# Mutating a nanobody against a CAP-Gly domain-containing protein

Target, from Mucilaginibacter oryzae: MNNENLAVGTRLRYTGKLFEGFDPQVPQAVFLGYDSNSWTGIWINYRGVVRFVSLSDIEVDKPLTEQ

Starting nanobody (VHH): QVQLVESGGGLVQAGDSLRLSCAASGRTSSIIFMAWFRQAPGKEREFVAAIFLRLGITYYADSVRGRFTISKDNAKNTVNLRMNSLKSEDTAIYYCAAREGGPGIRPTAAEQYNYWGQGTQVTVSS

Predicted complex (target, then binder):
Amino acid sequence: MNNENLAVGTRLRYTGKLFEGFDPQVPQAVFLGYDSNSWTGIWINYRGVVRFVSLSDIEVDKPLTEQ
Amino acid sequence: QVQLVESGGGLVQAGDSLRLSCAASGRTSSIIFMAWFRQAPGKEREFVAAIFLRLGITYYADSVRGRFTISKDNAKNTVNLRMNSLKSEDTAIYYCAAREGGPGIRPTAAEQYNYWGQGTQVTVSS
Repeated sequence: MNNENLAVGTRLRYTGKLFEGFDPQVPQAVFLGYDSNSWTGIWINYRGVVRFVSLSDIEVDKPLTEQ
Repeated sequence: QVQLVESGGGLVQAGDSLRLSCAASGRTSSIIFMAWFRQAPGKEREFVAAIFLRLGITYYADSVRGRFTISKDNAKNTVNLRMNSLKSEDTAIYYCAAREGGPGIRPTAAEQYNYWGQGTQVTVSS
């Protein structure tokens, strides 16, 4: 897990438990930052909604050429 | 139990700058977002800017991006809106709003905010 290298604005895919408003067909989110009070907690923007999630629930959404 | 008081509104000319302030008091430790909305006569209240207090990340309506800056003064529990290059279209009552923590927050949606100030008038003459 390469969490110390995430920058604000990194494109993510959410892979965790469903939450209200999550559409599995649109898993894309944007990294907002690490939470100072949590060991694994991060903040993401999912379709305009700011949410607190676990690092274990995201993957970097690489554009194409690496995949 | 959060109270918000706006200040700094007034009458200015197009091209001028103005700085609004919003002082928060009460149980402010649970607040994670603060924002500015505005409402012109005959129009719906619209989002202007928001700041995510945990991370300092800012959000702007397209109509104000590049001209307005939202910032937090941590020492004073105050959020400011610096408005540059004002236009007549910016004329409105400006409202400060605040949101407590909770699951999922859409920072641009007025219904997401728990506390509201009474508003301050900004009038921009051409």

The site centers on the target's strand residues L32, W43 and V50, with loop residues D35 and R47 at its margins. All three of the binder's CDR loops reach it. Numbering runs sequentially along each chain, not by an antibody scheme.

Every structure and outcome here is computed, and none comes from an experiment. Each variant is compared with the reference, the best design so far, beginning with the starting nanobody. All mutations are in the binder.

## 1. P107R

Q: P107 in CDR3 rests against target V50. What does arginine do here?

A: Predicted affinity falls, and the variant has no reliable pose. A flexible, charged chain is probably a poor substitute for a compact ring beside valine.

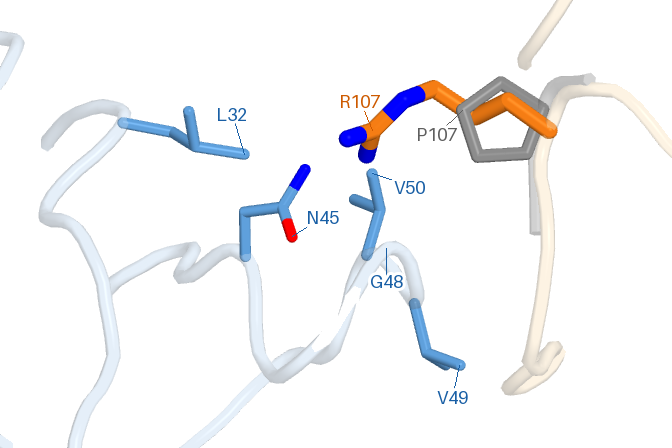
P107R overlaid on the reference pose near target G48, V49 and V50, with the old side chain gray, the new one orange and target residues blue. In every panel, a dashed line is a polar contact in that particular model; the text goes by what most predictions agree on, which may be fewer bonds.

## 2. F52Y

Q: Binder F52 in CDR2 lies against target W43 and V50. What follows from adding a hydroxyl?

A: Predicted binding is reduced, and the placement becomes uncertain. The hydroxyl may be crowded or lack a partner in this nonpolar patch.

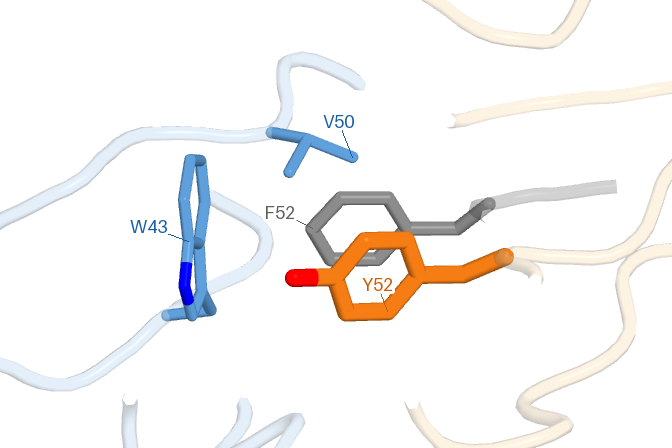
F52Y with target W43 and V50.

## 3. R106G

Q: R106 in CDR3 hydrogen-bonds to the backbone of target R47 and leans on G48 and V49. How does glycine compare?

A: The variant is expected to be a weaker binder, with no dependable pose. Glycine has no side chain to make those contacts and may also loosen the loop.

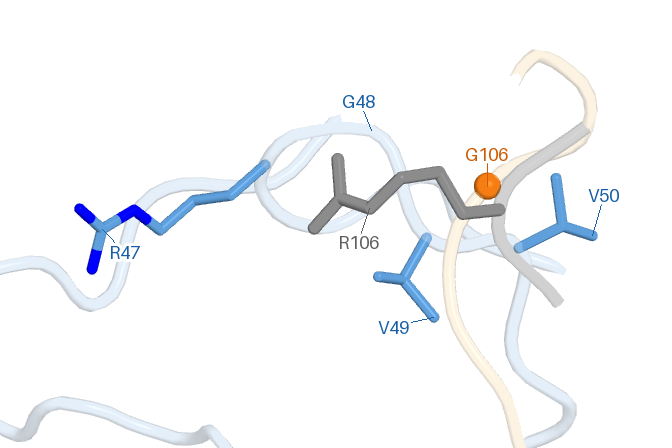
R106G overlaid on the reference pose near target R47, G48 and V49.

## 4. L55M

Q: L55 in CDR2 nestles against target L32, G33 and W43. What happens with methionine?

A: Predicted affinity falls, and no clear pose emerges. Both residues are hydrophobic, so leucine's branched shape may be what matters.

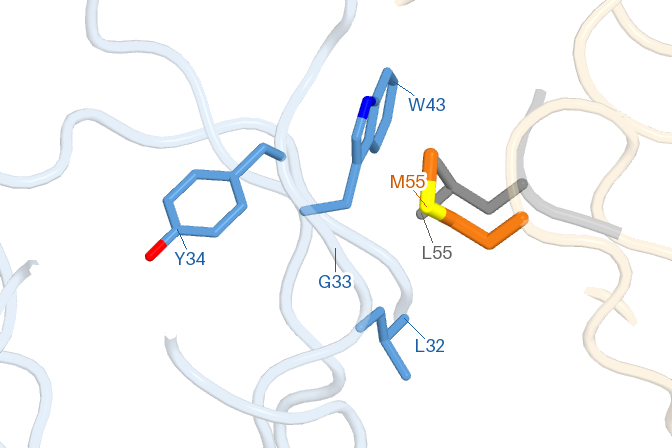
L55M with target L32, G33 and W43.

## 5. F33H

Q: F33 in CDR1 contacts target V50. How does a histidine ring fare?

A: Predicted binding is reduced, and the binder cannot be placed reliably. A smaller, more polar ring probably covers valine less well.

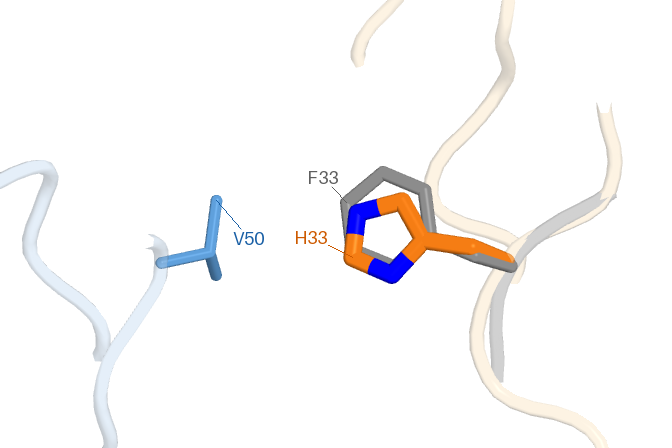
F33H overlaid on the reference pose near target V50.

## 6. I105P

Q: I105 in CDR3 shares a backbone hydrogen bond with target V50. What is the effect of proline?

A: A weaker binder is expected, and its pose is unresolved. Proline lacks a backbone NH and restricts the chain, so it may disrupt pairing with the target strand.

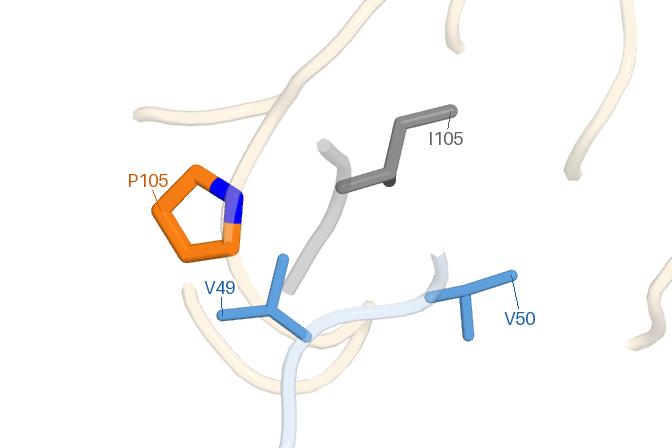
I105P overlaid on the reference pose near target V49 and V50.

## 7. I105F

Q: What if I105, the backbone partner of target V50, becomes phenylalanine?

A: Predicted affinity falls, again without a trustworthy pose. Phenylalanine keeps the NH, so the side chain seems to matter too. Isoleucine branches at its beta carbon, which favors an extended backbone.

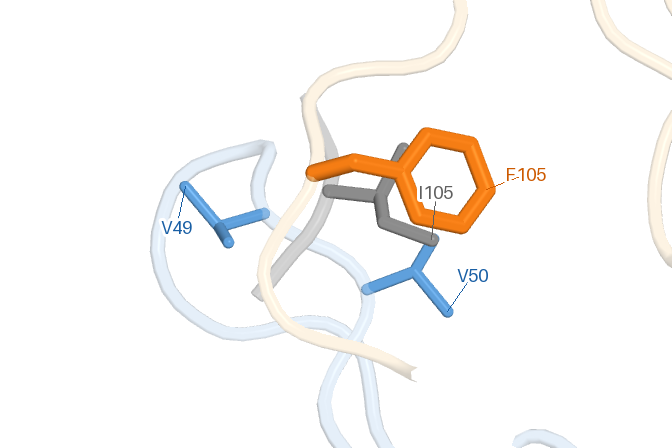
I105F with target V49 and V50.

## 8. Y59F

Q: Y59 in CDR2 only grazes target L32, N45 and V50. What follows from removing its hydroxyl?

A: Predicted affinity rises, and this variant becomes the reference. F59 settles against target V50, although binder I57 loses its contact with target L32. Without the hydroxyl, the ring can probably sit more snugly on the nonpolar surface.

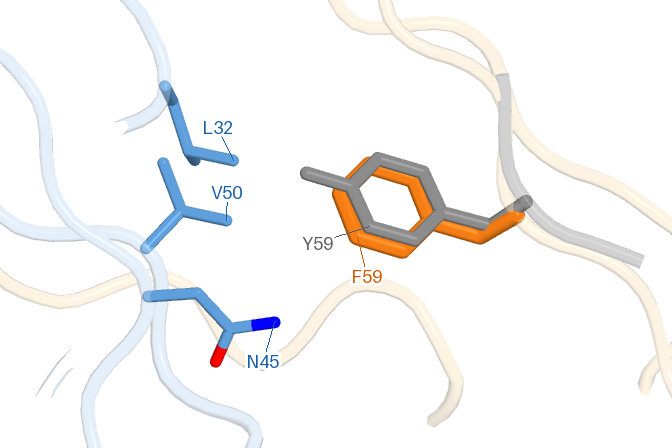
Y59F with target L32, N45 and V50.

## 9. F33M

Q: Binder F33 sits against target V50. How does methionine compare?

A: Predicted binding is reduced. M33 only brushes the valine, suggesting that a slim chain cannot replace the ring's broad face.

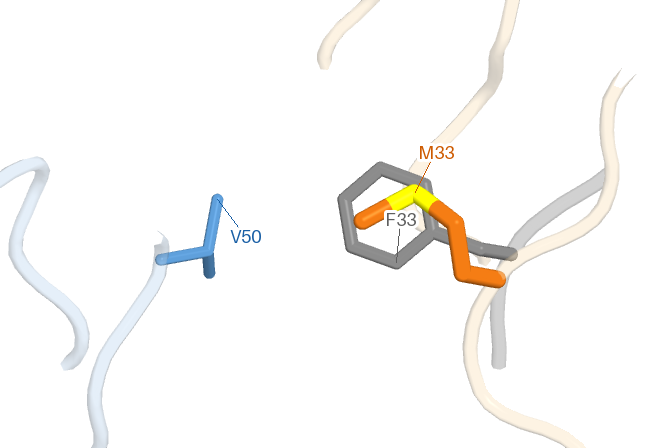
F33M with target V50.

## 10. F33L

Q: What happens when leucine takes the place of F33 beside target V50?

A: Predicted affinity falls sharply, leaving no credible pose. Together with histidine and methionine, this points to a need for a large side chain that is both flat and nonpolar.

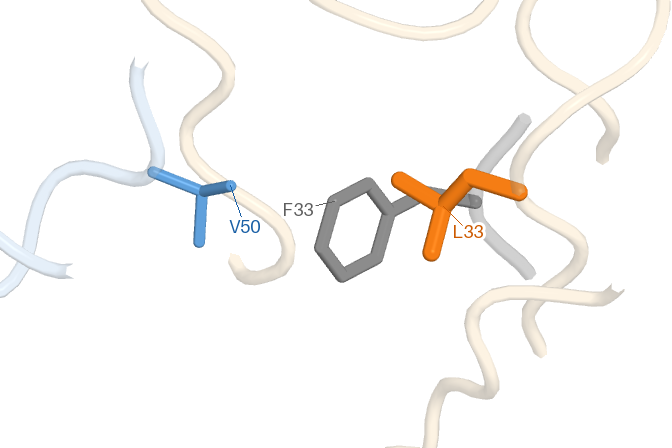
F33L with target V50.

## 11. I105L

Q: I105 pairs with the backbone of target V50. What does its isomer leucine do?

A: The variant is expected to be a much weaker binder, and its placement is uncertain. The backbone contact alone does not explain this. Like proline and phenylalanine, however, leucine lacks the beta branch that may shape this stretch.

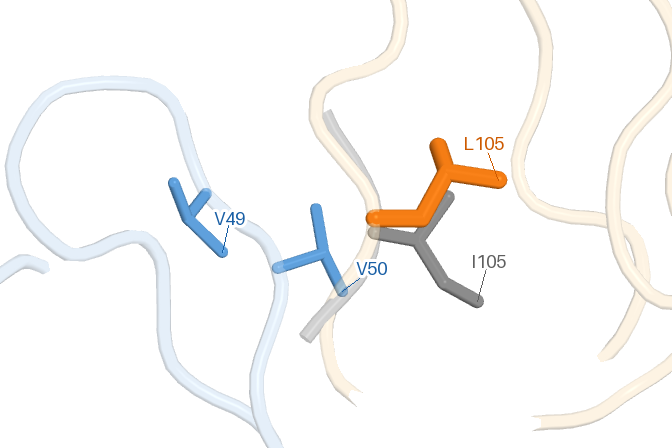
I105L with target V49 and V50.

## 12. F52Y

Q: Binder F52 contacts target W43 and V50. How does tyrosine fare now that F59 is present?

A: Predicted binding is greatly reduced, with no reliable pose. The patch appears to disfavor the hydroxyl in either background.

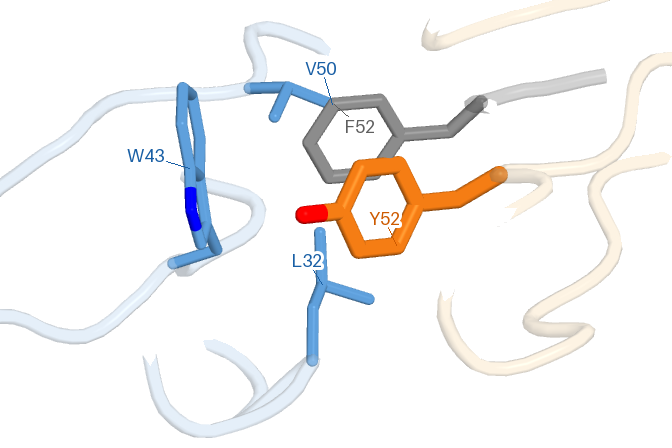
F52Y with target L32, W43 and V50.

## 13. G104S

Q: G104 in CDR3 skims target V49, V50 and R51. What does serine change?

A: Predicted binding is improved, so G104S joins Y59F in the reference. S104 lies against target R51, and binder P103 gains a backbone hydrogen bond with target F52, while binder R106 loses contact with target G48. A small, neutral side chain may steady the loop along the strand.

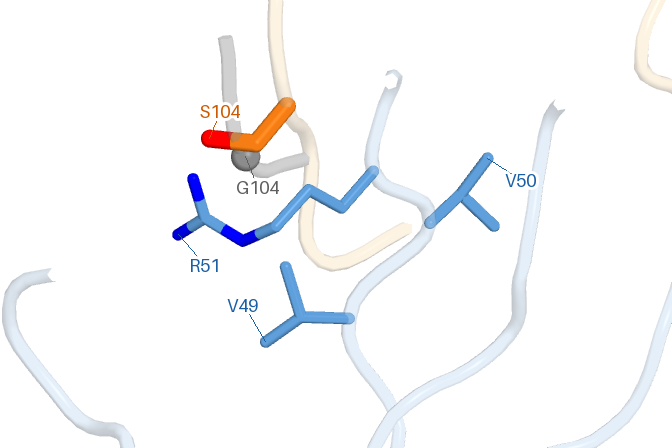
G104S with target V49, V50 and R51.

## 14. S104D

Q: S104 now rests against target R51. What happens with aspartate?

A: Predicted affinity falls steeply. D104 stays against R51 and forms a salt bridge with it, but the backbone bond between binder P103 and target F52 disappears. The charge pair may pull the loop out of line, costing more than it contributes.

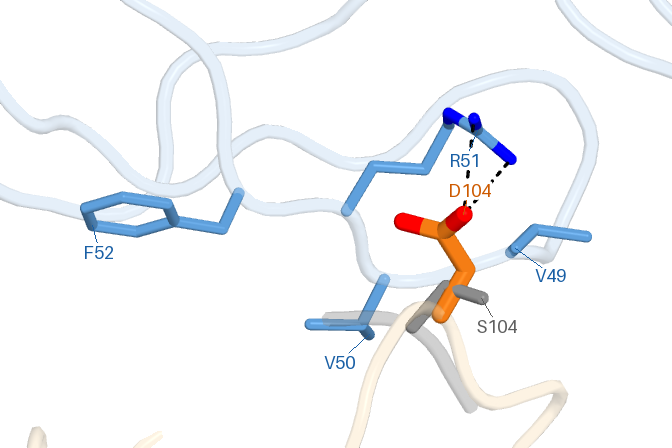
S104D with target V50, R51 and F52.

## 15. P107K

Q: P107 touches target V50. How does lysine do in the current reference?

A: A far weaker binder is expected, with no settled pose. As with arginine, the likely costs are a charge beside valine and the loss of proline's rigidity.

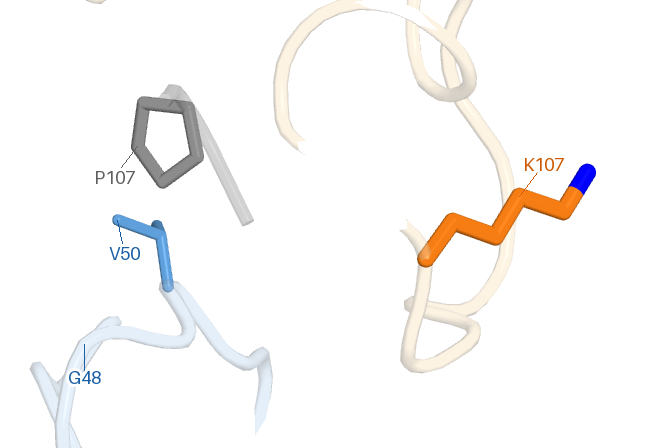
P107K overlaid on the reference pose near target G48 and V50.

## 16. P103M

Q: P103 in CDR3 makes a backbone hydrogen bond with target F52. What is the effect of methionine?

A: Predicted affinity rises, and the mutation is carried into the reference. M103 keeps the bond and adds side-chain contact with target F52, while binder S104 gains a hydrogen bond to target R51. Methionine's pliable chain suits aromatic rings, and removing proline may let the neighboring serine adjust.

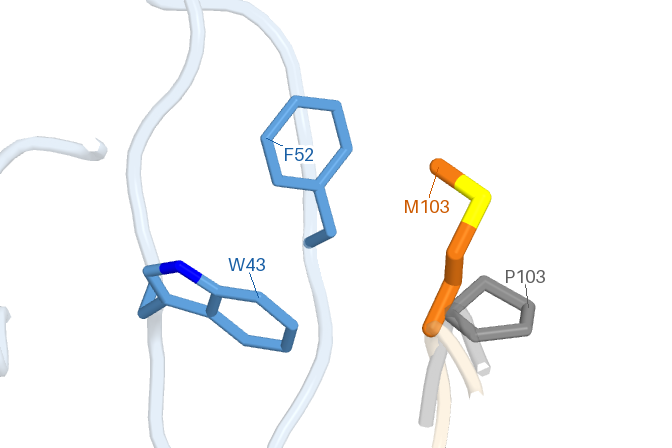
P103M with target W43 and F52.

## 17. I57L

Q: In the current reference, I57 in CDR2 again touches target L32. How does leucine compare?

A: Predicted binding is essentially unchanged, so the reference keeps I57. L57 makes the same contact, suggesting that either branching pattern fits here.

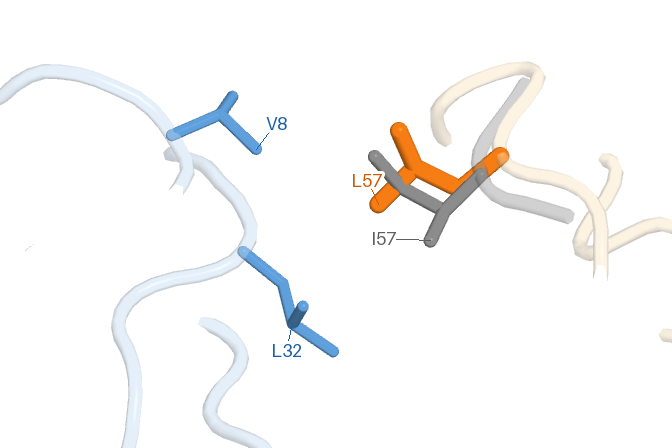
I57L with target V8 and L32.

## The final design

The best design is variant 16, which carries Y59F, G104S and P103M. It is expected to be a much stronger binder than the starting nanobody, though confidence in its modelled interface is only moderate.

Final sequence: QVQLVESGGGLVQAGDSLRLSCAASGRTSSIIFMAWFRQAPGKEREFVAAIFLRLGITFYADSVRGRFTISKDNAKNTVNLRMNSLKSEDTAIYYCAAREGGMSIRPTAAEQYNYWGQGTQVTVSS

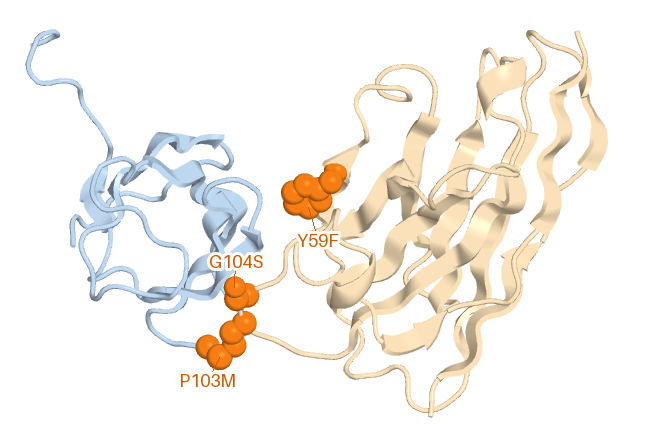
The final complex, with the target pale blue, the binder pale orange and the side chains that differ from the start as orange spheres.

## What the predictions favor

The predictions favor nonpolar cover around target V50, supplied by phenylalanines at binder positions 33, 52 and 59 and by proline at 107. Binder F52 and L55 also cover target W43. Position 55 prefers leucine to methionine, while 57 accepts either isoleucine or leucine against target L32.

They also favor a CDR3 that pairs with the target strand, through the backbones of binder M103 and I105. Methionine at 103 adds contact with target F52, small and neutral serine at 104 hydrogen-bonds to target R51, and isoleucine is preferred at 105. At the margins, binder R106 reaches the backbone of target R47. Binder R54 forms a salt bridge with target D35, though no variant tests its importance.

The binder changes to avoid are tyrosine at 52 or 59, smaller or slimmer residues at 33, long positive side chains at 107, glycine at 106, and proline, phenylalanine or leucine at 105. Aspartate at 104 is disfavored too: its salt bridge comes with lost backbone pairing and much weaker predicted binding.